User: How can an antibody grip a surface where acidic side chains crowd around exposed hydrophobic patches? The target is an addiction module antidote protein from Bdellovibrionales.

Target: MEQNKATKSYREGLIDRLRVSEELQLEHLSSALEDDMPDVFLLALRDVVEARGLARFAEEADLNREHLYRILSKDGNPKLDSFFKILKALGFSLSLKKAA

Starting Fv: VH: QVQLVQSGSELKKPGASVKVSCKASGYTFDSQPINWVRQAPGQGLEWMGWIYVPHDYTTYAQGFTGRFVFSLDTSVSTAYLQISSLKAEDTAVYYCARKDYYIDSSSGELYGKAVWGQGTTVTVSS VL: DIQMTQSPSTLSASVGDRVTITCRASQSVSYKLAWYQQKPGKAPKLLIYKASILESGVPSRFSGSGSGTEFTLTISSLQPDDFATYYCQQTGNRPYTFGQGTKLEIK

In silico complex, binder last:
Amino acid sequence: MEQNKATKSYREGLIDRLRVSEELQLEHLSSALEDDMPDVFLLALRDVVEARGLARFAEEADLNREHLYRILSKDGNPKLDSFFKILKALGFSLSLKKAA
Amino acid sequence: QVQLVQSGSELKKPGASVKVSCKASGYTFDSQPINWVRQAPGQGLEWMGWIYVPHDYTTYAQGFTGRFVFSLDTSVSTAYLQISSLKAEDTAVYYCARKDYYIDSSSGELYGKAVWGQGTTVTVSS
Amino acid sequence: DIQMTQSPSTLSASVGDRVTITCRASQSVSYKLAWYQQKPGKAPKLLIYKASILESGVPSRFSGSGSGTEFTLTISSLQPDDFATYYCQQTGNRPYTFGQGTKLEIK
């Protein structure tokens, strides 16, 4: 037991909360999309994928695990088909909303 | 209810360093970048950059890529702005700010709310 | 960087007046434009985001319009509490630049 000094990282805590709340997953992703921040969105997507279990998720999405790590980084640029595979494996769909 | 509470005013000599704190309370410390904004006396607002808390990921506007460092201490829900080798031109009020988003469960619409710290005055004088 | 230019820089007006402040972007920011109010010694207060959406708790006399490169903040009937400096900020592309400000003074 190693919790006396809050040794658990902040991000590990976030991952734990995301794991148990699909509503939080959607909120995390949606807020990252709002301000035209594709790098932040890819990092938020990585958080959600990790919450689902990275190794199992890569298999479900039919993506190489190392490739998944690379495309879900601040410098990532996933191909559109990879992106749709990720969303499908998450159980999310896209809809378009007209801007102002 | 999220609040951002900043540390008190600082009076420094040229060449010194200062570390401004920005403590989040009342809501989770995650989900959105913490922005830093500068305002020199009698001047407008200037976006300095932000730090994305979950990943310790920083972005700096061009004029702030040297002596200015954003950092975090997640154990106390606090973001920091450190300015080294202080110059008289660094005299300003420094703000932290973030925007929190919520999804309305009935409509699915994304709702946002801005939160600003009260500002920290840093005065650099010889 | 996207340059944000506000006009006028200073505006004198009386209580009850209709006031209009404009903000022009050097390139399109779509609808990603915010308006802030700032009083001396205080942090900026968000009034409007996404060009036209009123922040919670902001009086309905404030309104925003525009998209792309041209944006307008309107105060339909000026109140004593509205004398302040107003800033626009684009949030479409980093760096998220502010306009230079418009000081609204009592006549």

Expert: It must cover those patches while offsetting the cost of stripping water from nearby charges. Initially, HC CDR2 lies against target Tyr10, Val40 and Leu43, while the LC meets Glu34 through Asp39. Every structure and outcome here is computed rather than measured, with effects judged by comparing modelled interfaces.

Binder residues carry HC or LC, for heavy or light chain, and are numbered sequentially; unprefixed residues are the target's. Each design is compared with the working design, which changes only upon improvement.

User: If we make HC p.Tyr101Glu and LC p.Tyr31Ile, do we lose affinity?

Expert: No, predicted affinity holds, though neither mutation is kept. In CDR3, HC Glu101 hydrogen-bonds to Ser31 but gives up the bond to Asp35 and sits near like-charged Glu34. In CDR1, LC Ile31 extends packing from Ala99 to Ala100. Gains and losses may cancel.

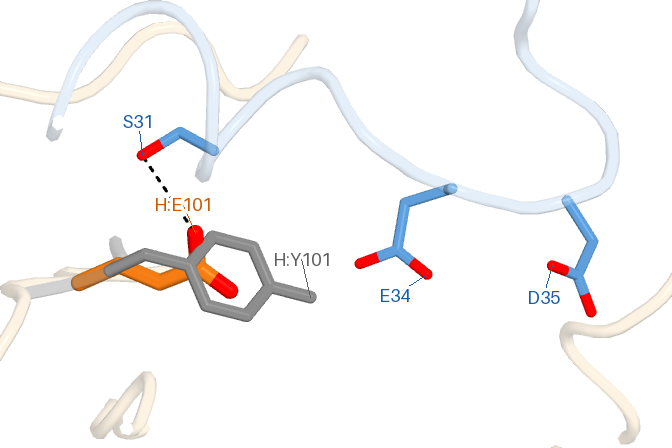
HC p.Tyr101Glu, old side chain gray and new orange, with target Ser31, Glu34 and Asp35 in blue. Throughout, dashed lines are the polar contacts of just the one model drawn; the description keeps to bonds found in a majority of the models.

User: Estimate whether HC p.Ile103Leu with LC p.Thr91Asp improves, impairs, or maintains binding.

Expert: It likely improves binding, and both join the working design. HC Leu103 retains packing against Leu26 and Glu27 and adds a backbone hydrogen bond to Glu27. LC Asp91 hardly reaches the target, but its CDR3 neighbor LC Arg94 gains a salt bridge to Asp35. Either mutation could be responsible.

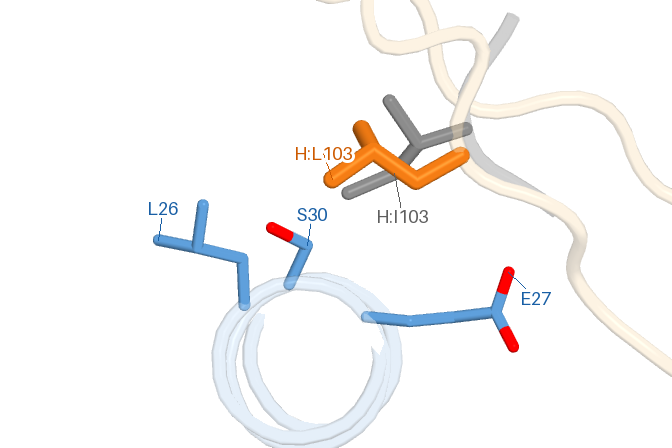
HC p.Ile103Leu beside Leu26, Glu27 and Ser30.

User: Do HC p.Phe29Ile and HC p.Tyr52Phe strengthen binding?

Expert: No, predicted binding weakens. In CDR1, HC Ile29 loses the backbone hydrogen bond to Tyr10. In CDR2, HC Phe52 still covers Val40 and Leu43, so the contacts reveal no cost for its missing hydroxyl.

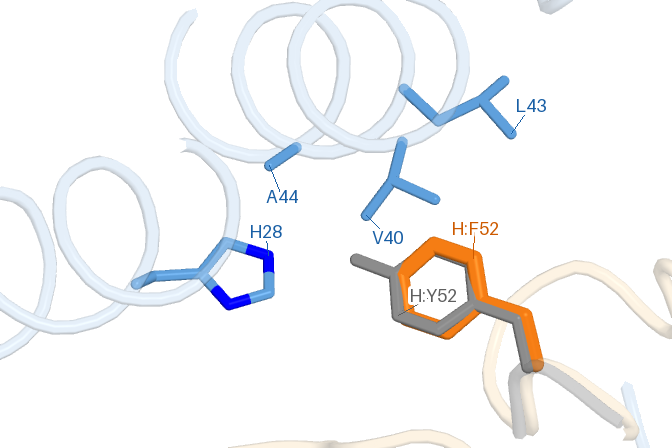
HC p.Tyr52Phe beside Val40 and Leu43.

User: Does the antibody bind better with HC p.Ser31Val and HC p.Pro33Ile?

Expert: Yes, it is predicted to, and both CDR1 mutations carry forward. HC Val31 rests against His28, which serine only grazes, plausibly giving that ring a small nonpolar partner. HC position 33 has no lasting contact before or after, though it might influence loop shape.

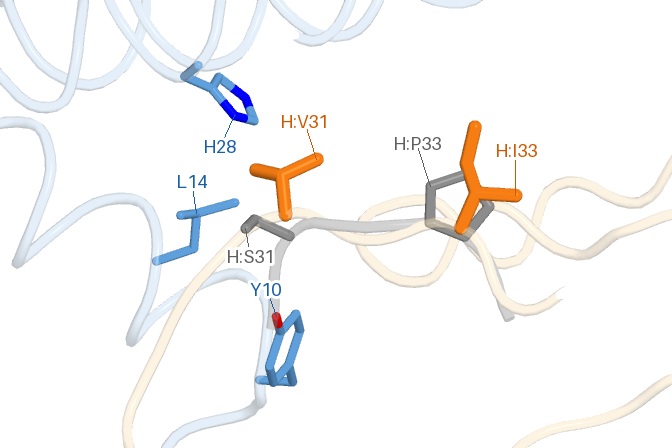
HC p.Ser31Val and HC p.Pro33Ile with Tyr10, Leu14 and His28.

User: If we make HC p.Asp30Tyr and HC p.Tyr52Asp, do we lose affinity?

Expert: Yes, predicted affinity falls. HC Tyr30 trades a backbone bond to Tyr10 for contacts with Leu14 and His28. HC Asp52 largely abandons Val40 and Leu43, and a short carboxylate probably suits that greasy patch poorly.

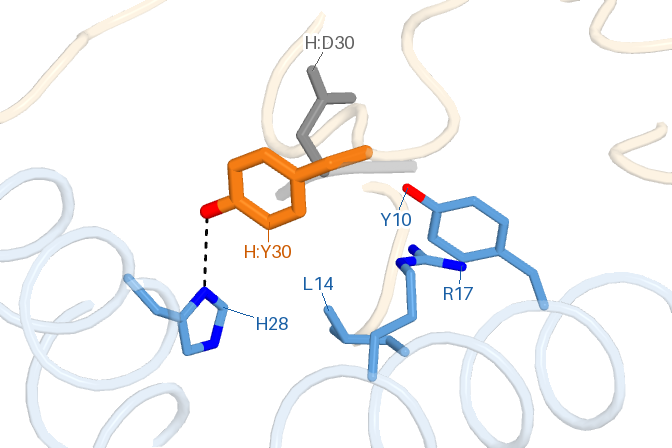
HC p.Asp30Tyr among Tyr10, Leu14 and His28.

User: Would LC p.Ser30Asp with LC p.Asn93Thr improve, impair, or maintain binding?

Expert: It is expected to improve binding, and both are adopted. Two marginal contacts become hydrogen bonds: LC Asp30 in CDR1 reaches the Ala100 backbone, and LC Thr93 in CDR3 reaches Asp36. Neighboring LC Gly92 also pairs backbones with Asp36, suggesting a closer fit to the acidic loop.

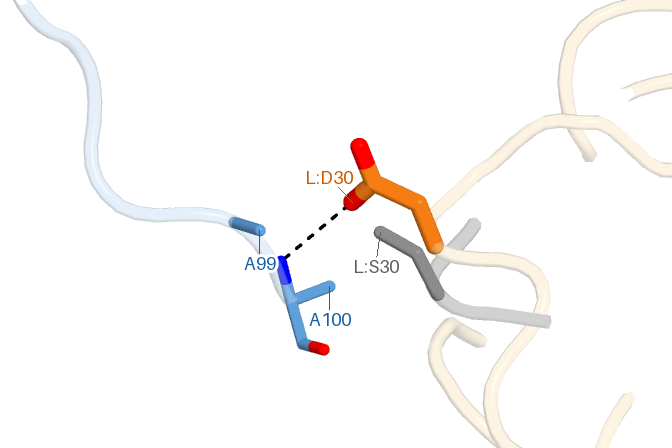
LC p.Ser30Asp beside Ala99 and Ala100.

User: Do LC p.Lys50Tyr and LC p.Gly92Arg strengthen binding?

Expert: No, modelled binding gets much weaker. In CDR2, LC Tyr50 forfeits lysine's salt bridge to Glu34. LC Arg92 gains one to Asp35 but loses the backbone bond to Asp36, and the antibody shifts position. Perhaps this spot needs glycine's small size.

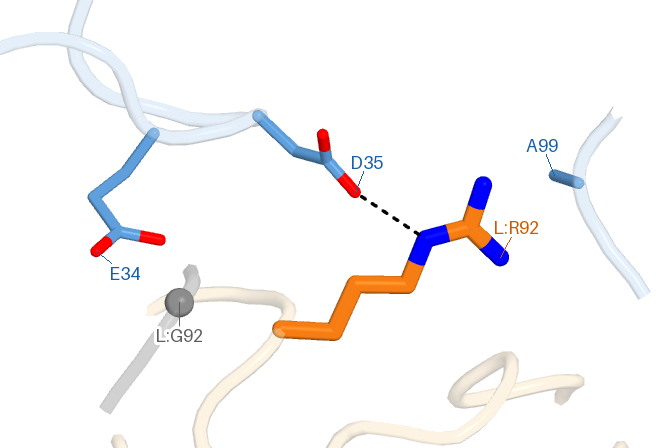
LC p.Gly92Arg near Glu34, Asp35 and Ala99.

User: Is binding better with HC p.Tyr57Asn and LC p.Arg94Asn?

Expert: No, it is predicted to be far worse. HC Tyr57 in CDR2 hydrogen-bonds to Asp39 and lies against Leu43 and Lys74, while LC Arg94 pairs with Asp35 and Asp39. The short, neutral asparagines scarcely reach the target, leaving Asp39 without either partner.

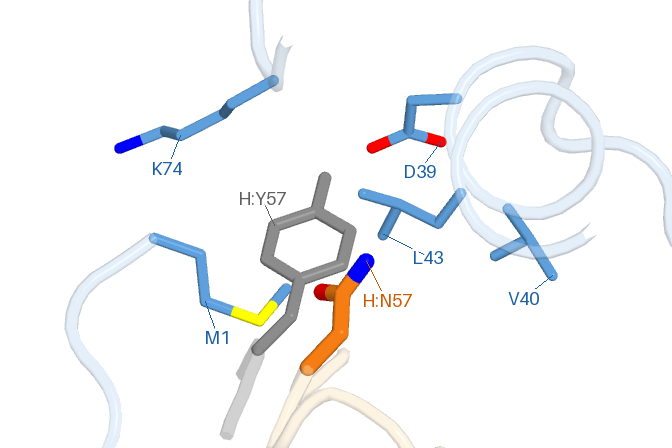
HC p.Tyr57Asn near Asp39, Leu43 and Lys74.

User: If we make HC p.Asp30Glu and HC p.Tyr102Asn, do we lose affinity?

Expert: Yes, computed affinity falls sharply. The longer HC Glu30 turns glancing contacts into packing with Tyr10 and a salt bridge to Arg17. HC Asn102 in CDR3, however, loses tyrosine's contact with Glu27. That and losses elsewhere may outweigh the gain.

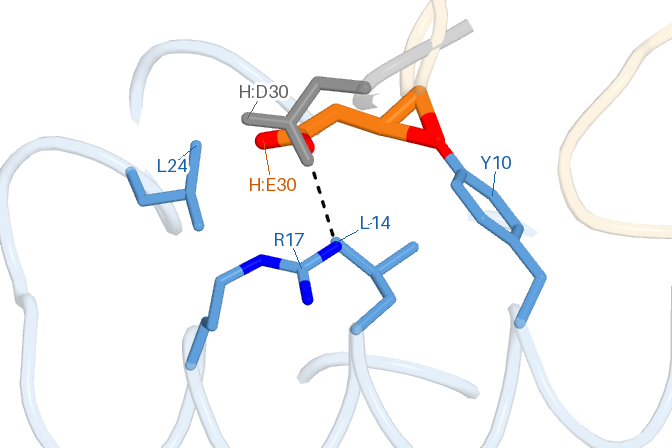
HC p.Asp30Glu near Tyr10 and Arg17.

User: Estimate whether HC p.Leu110Tyr with LC p.Tyr96Val improves, impairs, or maintains binding.

Expert: These CDR3 mutations likely impair it severely. HC Tyr110 keeps Ser30 but swaps Glu34 for Glu27, possibly crowding HC Leu103, which loses Leu26. LC Val96 cannot supply tyrosine's hydrogen bond to Asp35.

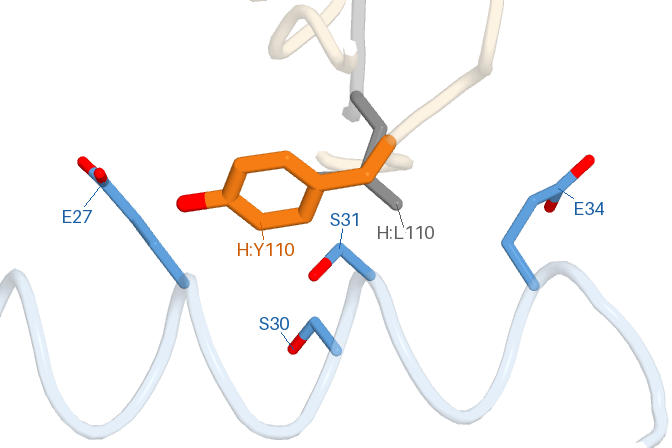
HC p.Leu110Tyr beside Glu27, Ser30 and Glu34.

User: Do HC p.Tyr57Phe and LC p.Tyr96Phe strengthen binding?

Expert: No, predicted binding gets weaker. HC Phe57 preserves the ring's packing but loses the hydrogen bond to Asp39, and LC Phe96 loses the one to Asp35. Only hydroxyls are removed, so at least one probably matters as a donor to a carboxylate.

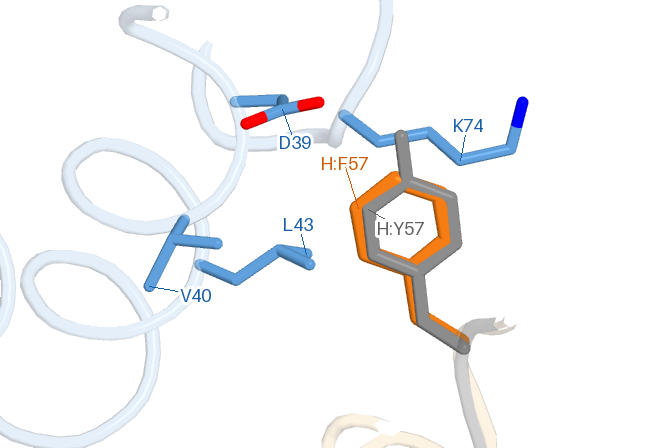
HC p.Tyr57Phe beside Asp39, Leu43 and Lys74.

User: Does the antibody bind better with HC p.Val31Phe and LC p.Thr93Asn?

Expert: No, modelled binding is worse. HC Phe31 reaches Leu14, Leu18, Leu24 and His28 but surrenders the backbone bond to Tyr10. LC Asn93 touches Asp36 without threonine's hydrogen bond. Extra hydrophobic contact apparently fails to compensate.

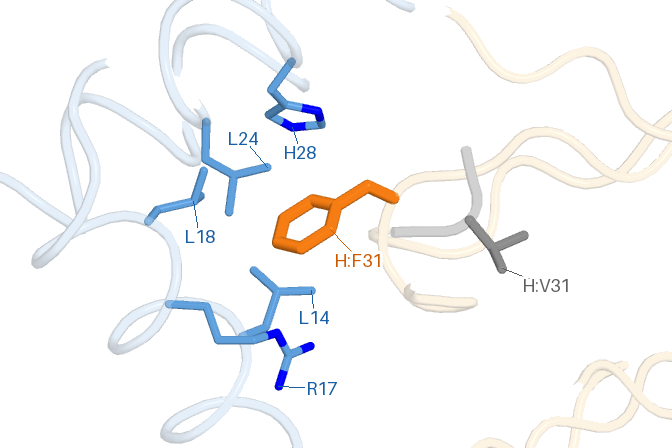
HC p.Val31Phe near Leu14, Leu18, Leu24 and His28, with the old binder overlaid on the new pose.

User: If we make HC p.Tyr52Met and LC p.Lys50Tyr, do we lose affinity?

Expert: Yes, predicted affinity drops steeply. The mutations remove a ring from Val40 and Leu43 and a positive charge from Glu34. The resulting complex is too uncertain for its contacts to be interpreted.

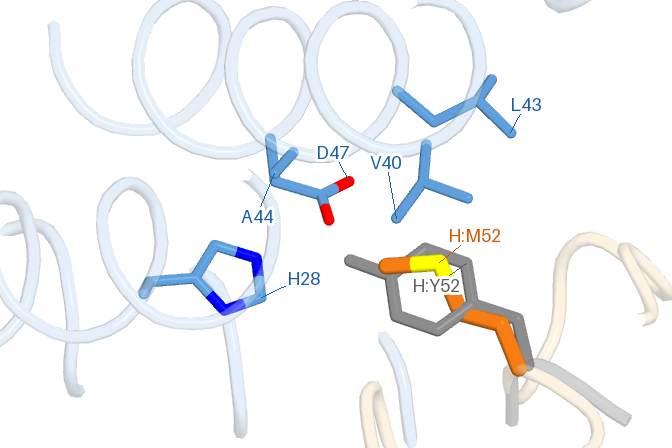
HC p.Tyr52Met with Val40, Leu43 and Asp47.

User: Would HC p.Tyr101His with LC p.Tyr31Gly improve, impair, or maintain binding?

Expert: It likely maintains binding, so the working design stands. HC His101 leans on Ser31 instead of Glu34. LC Gly31 pairs backbones with Ala100, where tyrosine has no stable contact, but LC Ser28 loses its own bond there, suggesting an even exchange.

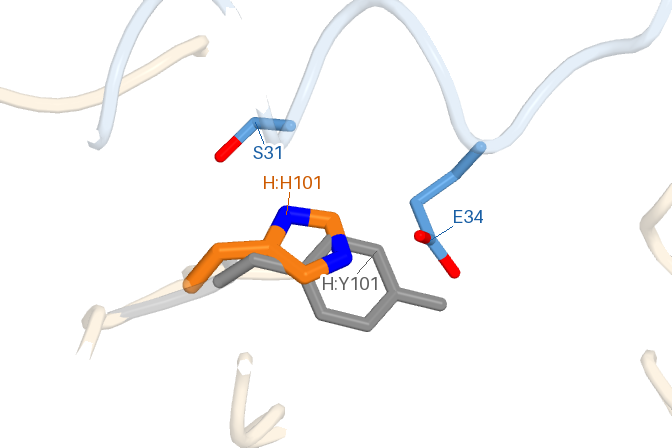
HC p.Tyr101His beside Ser31 and Glu34.

User: Do HC p.Asp30Thr and HC p.Leu103Pro strengthen binding?

Expert: No, computed binding is much weaker. HC Thr30 gives up only faint contacts, but HC Pro103 loses Leu26 and Glu27, and the antibody shifts. Proline lacks an amide hydrogen and restricts the backbone, which could explain the lost bond to Glu27.

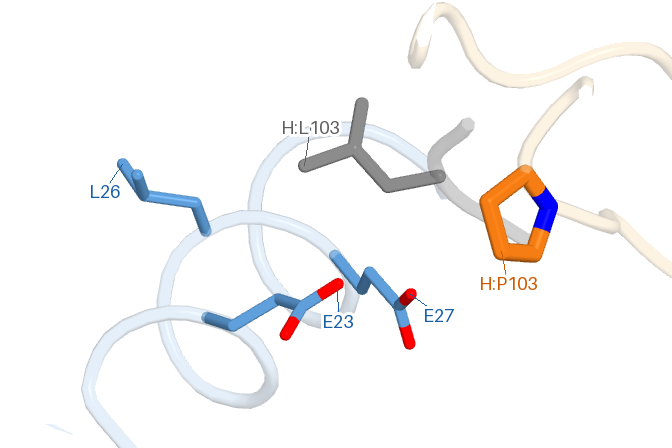
HC p.Leu103Pro near Glu23, Leu26 and Glu27.

User: Is binding better with HC p.Asp30Glu and HC p.Leu103Arg?

Expert: No, it is predicted to be worse. HC Glu30 again pairs with Arg17, and HC Arg103 forms salt bridges with Glu23 and Glu27, replacing leucine's packing and backbone bond. Surface ion pairs compete with water and may be worth less than what they replace.

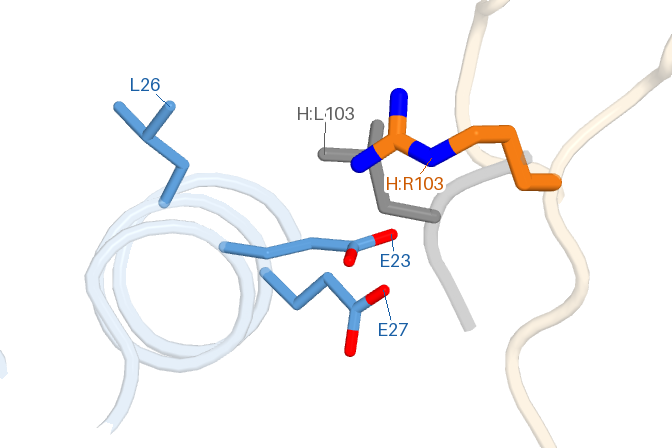
HC p.Leu103Arg near Glu23, Leu26 and Glu27.

User: If we make HC p.Val31Phe and HC p.Tyr57Gly, do we lose affinity?

Expert: Yes, a large loss is predicted. HC Phe31 again exchanges the Tyr10 bond for hydrophobic contacts, while HC Gly57 has no side chain to offer Asp39, Leu43 or Lys74. The steeper fall than with the earlier HC Phe31 design hints that HC Tyr57 matters.

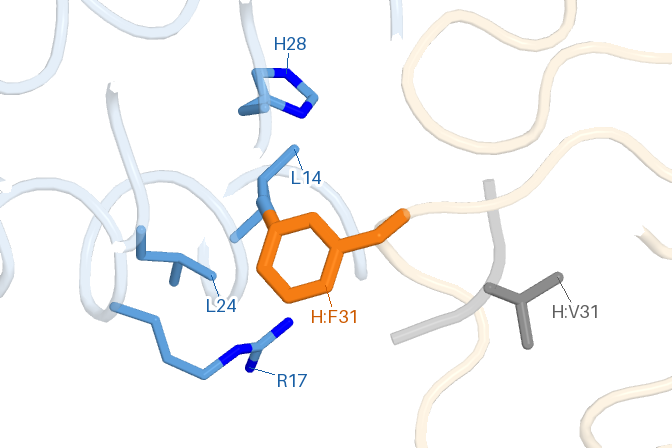
HC p.Val31Phe near Leu14, Leu24 and His28, with the old binder overlaid on the new pose.

User: Estimate whether HC p.Tyr102Trp with LC p.Tyr96Phe improves, impairs, or maintains binding.

Expert: It likely impairs binding greatly. The bulkier HC Trp102 only brushes Glu27, where tyrosine packs, and LC Phe96 trades the Asp35 hydrogen bond for contact with Met37. Keeping both positions aromatic seems insufficient.

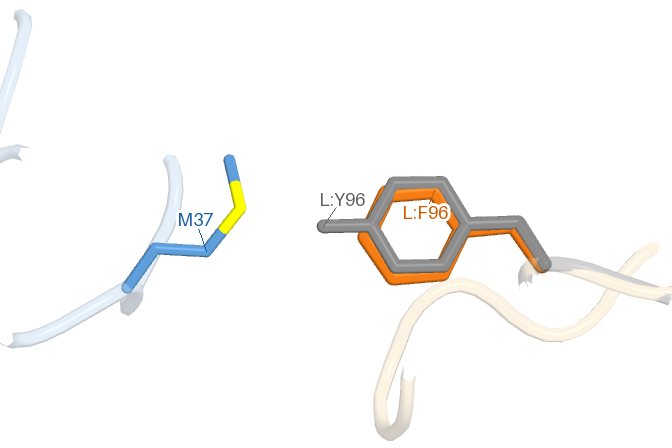
LC p.Tyr96Phe beside Met37, with the old binder overlaid on the new pose.

User: Which design is best overall, and what does this target want?

Expert: The best combines HC p.Ser31Val, p.Pro33Ile and p.Ile103Leu with LC p.Ser30Asp, p.Thr91Asp and p.Asn93Thr. It is predicted to bind far better than the start, with a confidently modelled interface.

Final Fv: VH: QVQLVQSGSELKKPGASVKVSCKASGYTFDVQIINWVRQAPGQGLEWMGWIYVPHDYTTYAQGFTGRFVFSLDTSVSTAYLQISSLKAEDTAVYYCARKDYYLDSSSGELYGKAVWGQGTTVTVSS VL: DIQMTQSPSTLSASVGDRVTITCRASQSVDYKLAWYQQKPGKAPKLLIYKASILESGVPSRFSGSGSGTEFTLTISSLQPDDFATYYCQQDGTRPYTFGQGTKLEIK

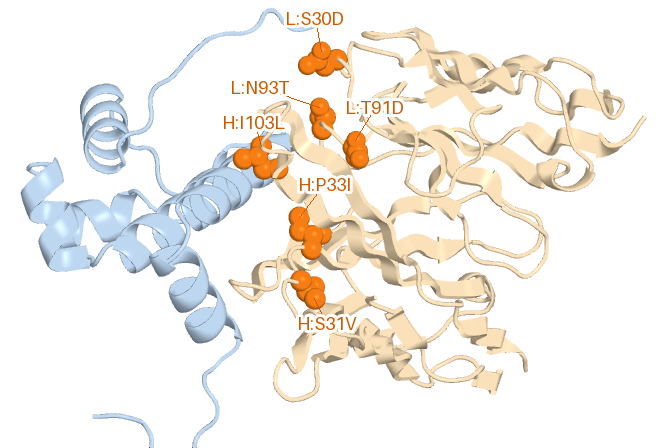
The final complex, target pale blue and binder pale orange, with mutated side chains as orange spheres.

The predictions favor aromatic cover for Val40 and Leu43 from HC Trp50 and HC Tyr52, compact valine at HC position 31, and HC Tyr102 and HC Leu103 against the helix bearing Glu27. Around the acidic loop, they favor hydroxyls at HC Tyr57, LC Thr93 and LC Tyr96, positive charges at LC Lys50 and LC Arg94, and glycine at LC position 92. LC Asp30 holds the target's tail, while HC position 101 and LC position 31 appear tolerant.

Because the mutations come in pairs, individual roles remain inferences. Still, the predictions disfavor removing the carboxylates' partners, putting proline or arginine at HC position 103, and adding bulk or salt bridges at the expense of backbone hydrogen bonds.